# Mutations in a minibinder against an ABM domain-containing protein

The target was the ABM domain-containing protein from *Mariluticola halotolerans*.

Target sequence: MMSNLRAAVATLFFALPSTGFAQDGTILVIASHPVIDYEQWRTVYDGFADEQRAGGVLEEEVLRDIENPNMVYVLHRFTDVAAANAYFASPVLQAGMKDAGVAGPPTIAIVRSAD

Starting minibinder sequence: DEYDPNDWDMKTVDVEIDGEEYFVMLFVPASSKELHELYDELEENKDDSEEVKKVVKEIKEKYPEFLNILPAVQ

This is the structural model for those sequences.
């Protein structure tokens, strides 16, 4: 016979708050660009973790195009557009992109949650 | 004027278009005299909305993949 009724009540409190934070005004930058060689690019990119944090990058993810594995998509989350633009204007980032072997112009979209 | 994937600059400038500020990023290969000149014209005229529109239009027509225009503020 089950004697423990308190476990059911705790589950109820977990379900409520998640959707509000997705709309709090952070933005996501989706940048895609070709690279000369993914492994070379990724090594330099990974070495940029401290610069990303200092530049205001809150989250990051790297994706590769299925049909062209040397086309990368980089996701960076920022507090706002001004932070993202300051990061993109950074001479340190621009030098890092050259060192990493970025091989052509990026395509950039700045987006926020539709919700 | 050969394209070298390792010899380029990413040039940026804040411009005004119709009372709104935009952040412009222009990918400029070292070999492209025309893109350098278009950037210089954009930077020189960054507060003149009609001149900015003219330069942006020319860049979009000739070099659409090299230009990114982003909002400067939310």

All structures and binding outcomes described here were computed, and none came from measurement.

## A72→S

The predicted grip of the A72→S candidate on the target neither tightened nor loosened. In the starting design, binder loop residue A72 only grazed target V81, A82 and N85, and serine kept just a marginal contact with N85. The added hydroxyl apparently found no useful partner on this target helix, and the starting sequence remained the working design.

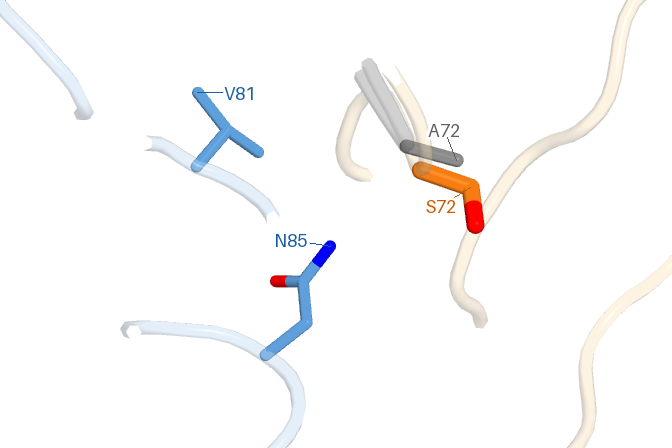
A72→S near target V81 and N85, with the old side chain in gray, the new one in orange and target residues in blue. The close-ups each come from a single predicted structure, whose polar contacts are dashed; the text goes by what most predictions agree on, which may be fewer bonds.

## L70→H

L70→H, applied to the working design, yielded a tighter predicted binder. On the binder's third strand, leucine had rested against target I108 and I110. Histidine kept the I110 contact, gave up I108 and formed a hydrogen bond to target N85, whose backbone partner in the binder shifted from P71 to A72. A ring that can both pack and hydrogen-bond plausibly suited this boundary between nonpolar and polar target residues. The mutation was carried forward.

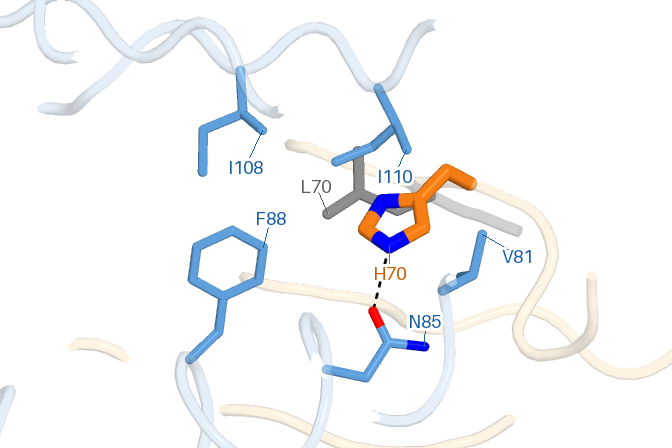
L70→H among target V81, N85, F88, I108 and I110.

## F66→Y

F66→Y made predicted binding no different. Phenylalanine in this binder loop lay against target P105, and tyrosine did the same. Aromatic faces pair well with proline rings, and the extra hydroxyl seemed to add nothing to that pairing. The working design kept F66.

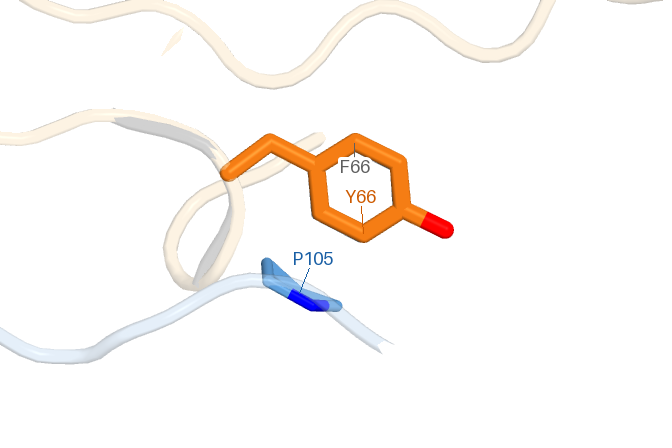
F66→Y beside target P105.

## A72→M

Introducing A72→M brought a decline in predicted binding. In the working design, the backbone of binder A72 was hydrogen-bonded to target N85. Methionine lost that bond and only skimmed N85. The long side chain may have been hard to accommodate where the loop approached the target helix, and the mutation was discarded.

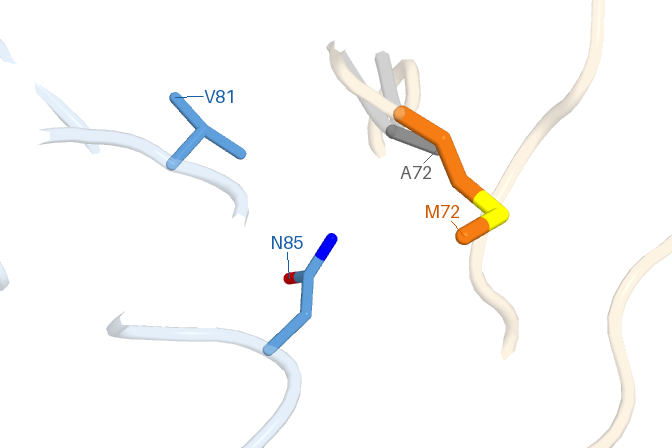
A72→M near target V81 and N85.

## N68→Y

The modelled grip of the N68→Y candidate was about that of the working design. On the binder's third strand, asparagine had hydrogen-bonded to the backbone of target P106 and I108 while also resting on I108. Tyrosine exchanged those bonds for packing against target I108 and I110.

Elsewhere, binder Y3 gained packing with target A103, and binder P5 gained contact with target I36 and a main-chain hydrogen bond with target G101. Target K98 lost its contacts with binder W8 and its salt bridge with binder D9. These gains and losses may have cancelled, and N68 was retained.

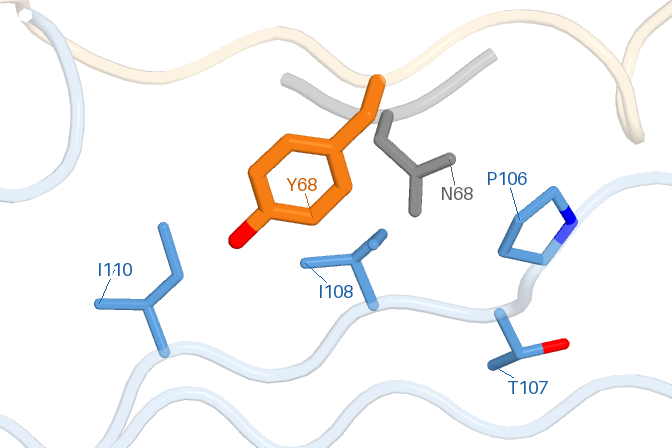
N68→Y alongside target P106, T107, I108 and I110.

## F23→K

F23→K yielded a looser predicted binder. From the binder's second strand, phenylalanine had covered target N85, F88 and A89, whereas lysine reached only N85. Packing was also lost between binder M10 and target Q94 and between binder M25 and target F88. Binder H70 traded its bond to target N85 for packing and a backbone hydrogen bond at target I108. A flexible, charged chain was probably a poor cover for this largely nonpolar helix face, and F23 stayed.

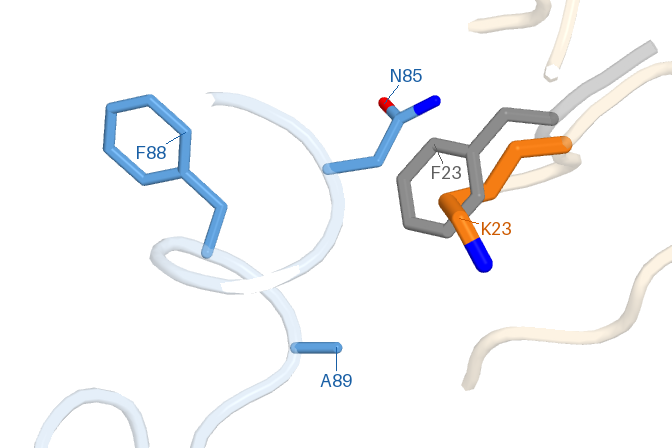
F23→K facing target N85, F88 and A89.

## F27→L

F27→L made predicted binding weaker. Phenylalanine on the binder's second strand had lain over target G104 and P105, while leucine met P105 and P106. Binder W8 gained contact with target G104 through P106 but stopped packing against target K98. Binder M10 and F23 lost contact with target P106 and A89, respectively. A broad, flat ring probably fitted this glycine- and proline-rich loop better than a branched chain did. The mutation was not kept.

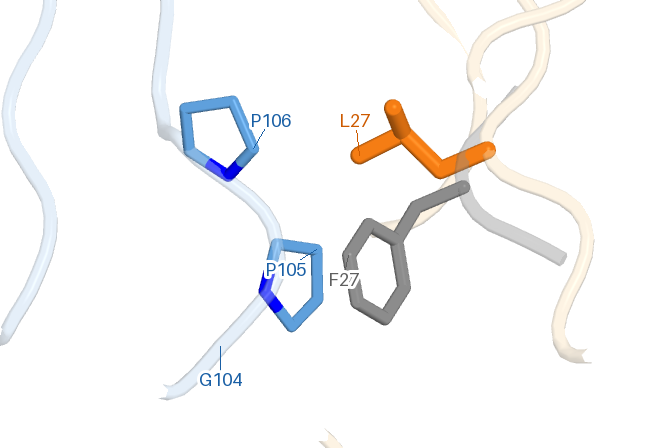
F27→L with target G104, P105 and P106.

## F23→R

Introducing F23→R led to a decline in computed binding. Arginine formed a hydrogen bond to the backbone of target N85 but gave up the ring's packing against target N85, F88 and A89. As with lysine, binder M10 and M25 lost their packing with target Q94 and F88, respectively, and binder H70 switched from target N85 to I108. A new contact between binder V73 and target V81 did not offset this. Both cationic replacements thus pointed to a need for nonpolar coverage, and F23 was retained.

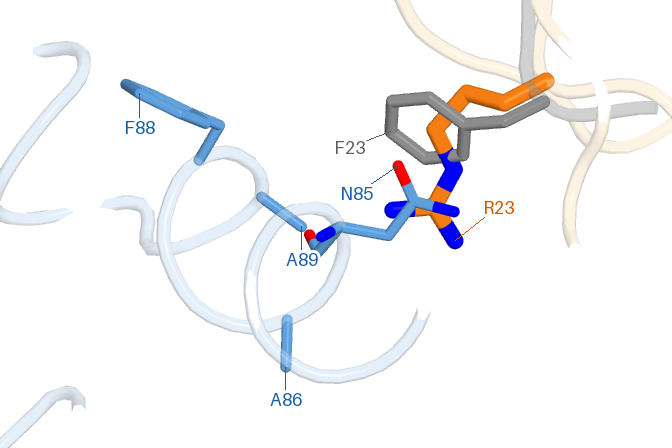
F23→R facing target N85, A86, F88 and A89.

## V73→I

The predicted hold of the V73→I candidate neither tightened nor loosened. Valine in this binder loop had only brushed target V81, and isoleucine made no consistent target contact. The backbone hydrogen bond from binder A72 to target N85 disappeared without evident cost, suggesting that it was dispensable. The working design was unchanged.

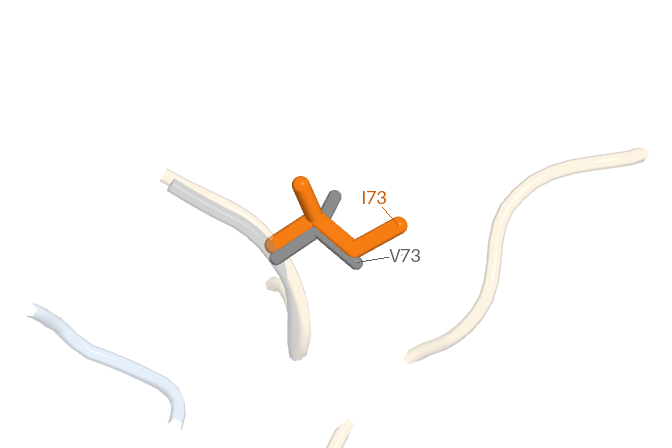
V73→I, with no target residue near enough to be drawn.

## N6→E

N6→E, applied to the working design, yielded a binder predicted to hold the target more tightly. Asparagine in the binder's N-terminal loop had made only glancing contact with target I36, V102 and A103. Glutamate settled against I36, while the backbone bond from binder A72 to target N85 was lost. No salt bridge appeared, so the benefit may have come from the longer side chain's reach more than from its charge. E6 joined H70 in the working design.

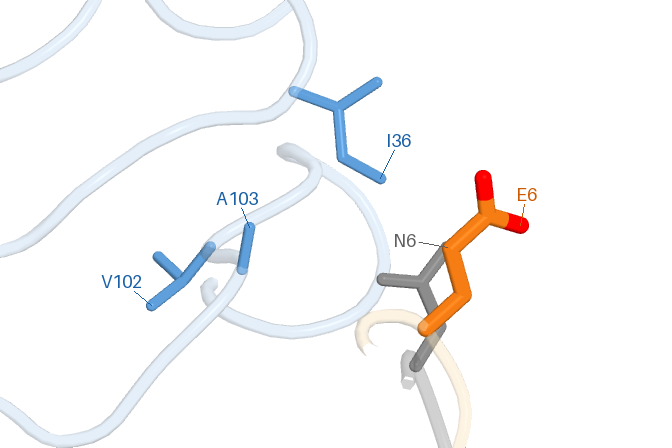
N6→E near target I36, V102 and A103.

## M10→W

M10→W made predicted binding stronger. On the binder's first strand, methionine had contacted target Q94 and P106, with its backbone hydrogen-bonded to Q94. Tryptophan kept the packing, extended it to target M97 and I108, and hydrogen-bonded to the backbone of target F88 instead.

Binder F27 also gained contact with target P106, and binder A72 recovered its bond to target N85, although the salt bridge between binder D9 and target K98 was lost. The indole probably filled the space between the target's helices and strand more completely, with its NH available to a backbone carbonyl. W10 was carried forward with E6 and H70.

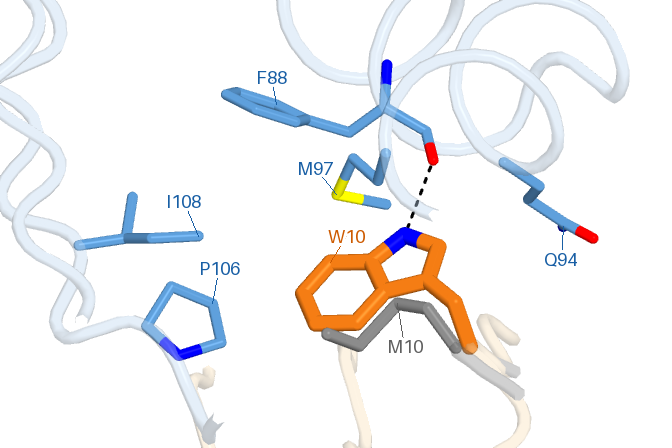
M10→W among target F88, Q94, M97, P106 and I108.

## A72→L

Introducing A72→L produced a steep decline in predicted binding. Leucine leaned on target N85, replacing the backbone hydrogen bond that alanine had made. Binder F27 lost contact with target P106, and binder Q74 with target V81. Other candidates had shed the same hydrogen bond without penalty, so disturbance by a bulky side chain was the likelier cause, consistent with the serine and methionine results. A72 was kept.

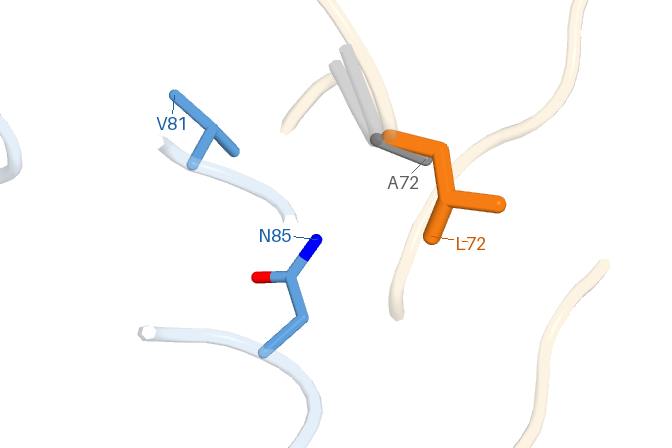
A72→L near target V81 and N85.

## T12→W

The modelled grip of the T12→W candidate loosened sharply. Threonine on the binder's first strand sat against target A89, and tryptophan gained no further partner. Neighbouring binder W10 lost both its hydrogen bond to the backbone of target F88 and its packing with target Q94. A second indole on this face of the strand may have crowded the first out of position. The mutation was discarded.

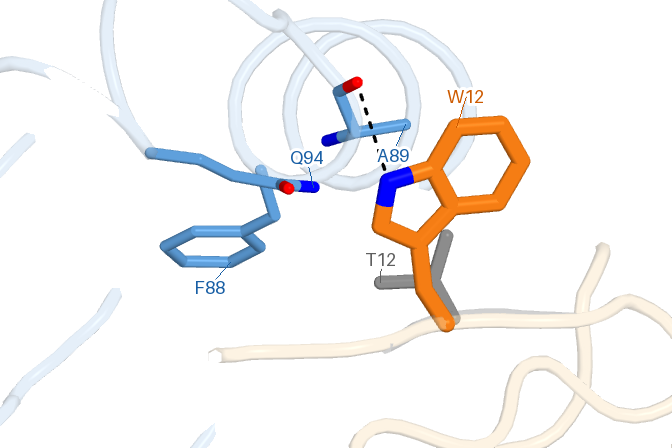
T12→W beside target F88, A89 and Q94.

## F27→W

F27→W yielded a binder predicted to be equivalent to the working design. Both rings spanned target G104, P105 and P106, although binder W8 lost its packing against target V102 in the candidate. Together with the leucine result, this suggested that an aromatic face mattered here and that enlarging it offered no net benefit. F27 remained.

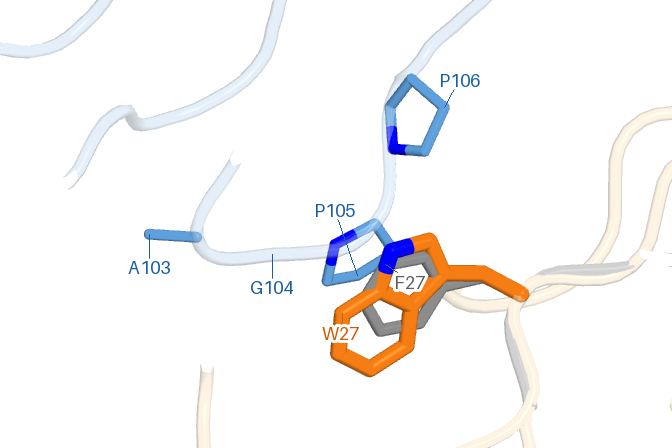
F27→W with target A103, G104, P105 and P106.

## N68→Q

N68→Q made predicted binding much weaker. Glutamine lost asparagine's hydrogen bonds to the backbone of target P106 and I108 and only grazed target P106, T107 and I108. Binder F27 also lost contact with target P106. The extra methylene probably carried the amide out of register with the target backbone, without supplying the alternative packing seen with tyrosine. The working design kept N68.

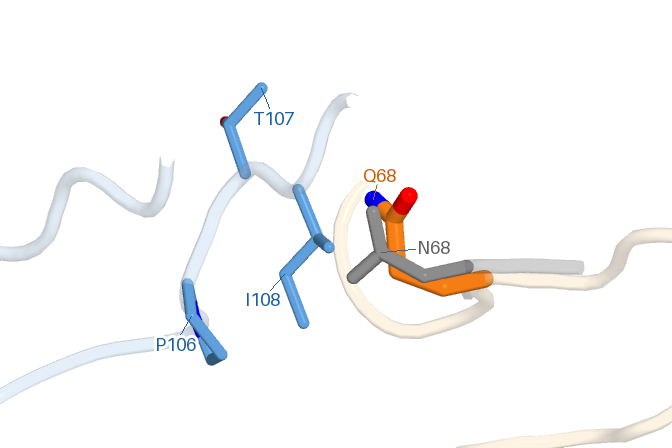
N68→Q alongside target P106, T107 and I108.

## N68→I

Introducing N68→I gave a decline in modelled binding. Isoleucine sat against target P106 and I108, but its side chain could not hydrogen-bond to their backbone as asparagine had. Binder W10 lost contact with target I108, and binder H70 left target N85 to pack against I108 and bond to its backbone. Nonpolar contact apparently made up for only part of what was lost, and the mutation was not adopted.

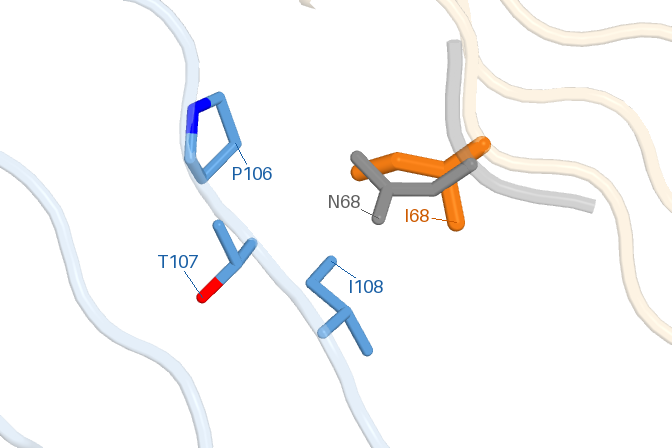
N68→I alongside target P106, T107 and I108.

## T12→L

The predicted grip of the T12→L candidate loosened greatly. Leucine kept threonine's contact with target A89 and added target F88, while binder F23 lost its own contact with A89. These modest changes did not explain the size of the decline. As with tryptophan, however, a larger residue here may have disturbed a neighbouring binder side chain. T12 was retained.

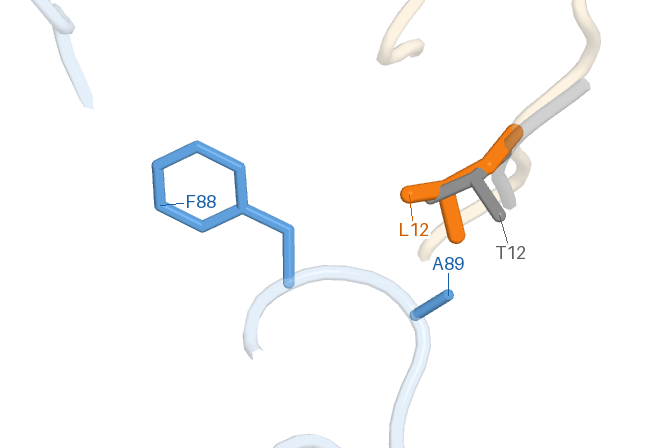
T12→L beside target F88 and A89.

## E65→V

E65→V yielded a binder computed to be on a par with the working design. Glutamate and valine in this binder loop both made only fleeting contact with target P105 and P106. The position seemed too peripheral for the loss of charge to matter, and the mutation was not carried forward.

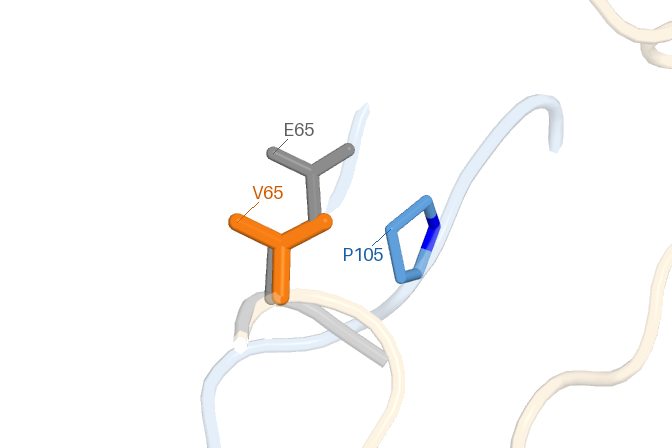
E65→V near target P105.

## N6→E + M10→W + L70→H

The best design overall carried N6→E + M10→W + L70→H. It was predicted to bind far better than the starting design, and its interface was modelled with confidence.

Final sequence: DEYDPEDWDWKTVDVEIDGEEYFVMLFVPASSKELHELYDELEENKDDSEEVKKVVKEIKEKYPEFLNIHPAVQ

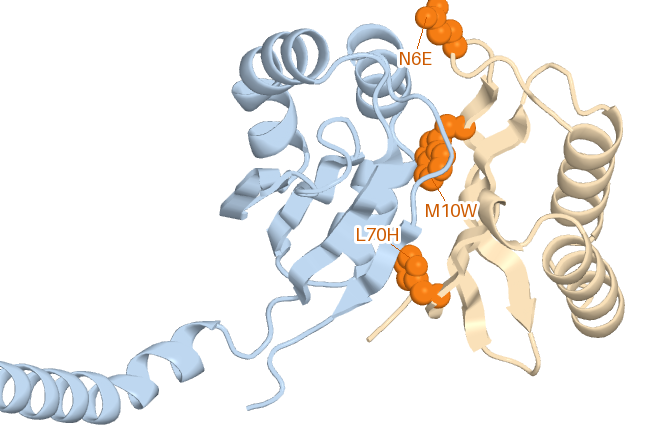
The whole final complex, with the target in pale blue, the binder in pale orange and the side chains of N6→E + M10→W + L70→H as orange spheres.

The predictions favored a largely aromatic binder surface. Tryptophan at binder position 10 combined broad packing with a hydrogen bond to the target backbone. Phenylalanine at position 23 covered target N85, F88 and A89, and either phenylalanine or tryptophan at position 27 covered target G104 through P106. Binder W8, against target M97, K98 and V102, and binder M25, against target F88 and I108, extended this surface but were never varied.

Around that core, the predictions favored polar side chains of suitable reach: asparagine at binder position 68 for the backbone of target P106 and I108, histidine at position 70 between target N85 and I110, and glutamate at position 6 against target I36. Tyrosine was tolerated at position 68 in an earlier working design, and the substitutions tried at binder positions 65, 66 and 73 made little difference.

The binder changes to avoid, according to the predictions, were lysine or arginine at position 23, leucine at 27, and glutamine or isoleucine at 68. Positions 12 and 72 were best left small, since every bulky replacement tried there weakened predicted binding.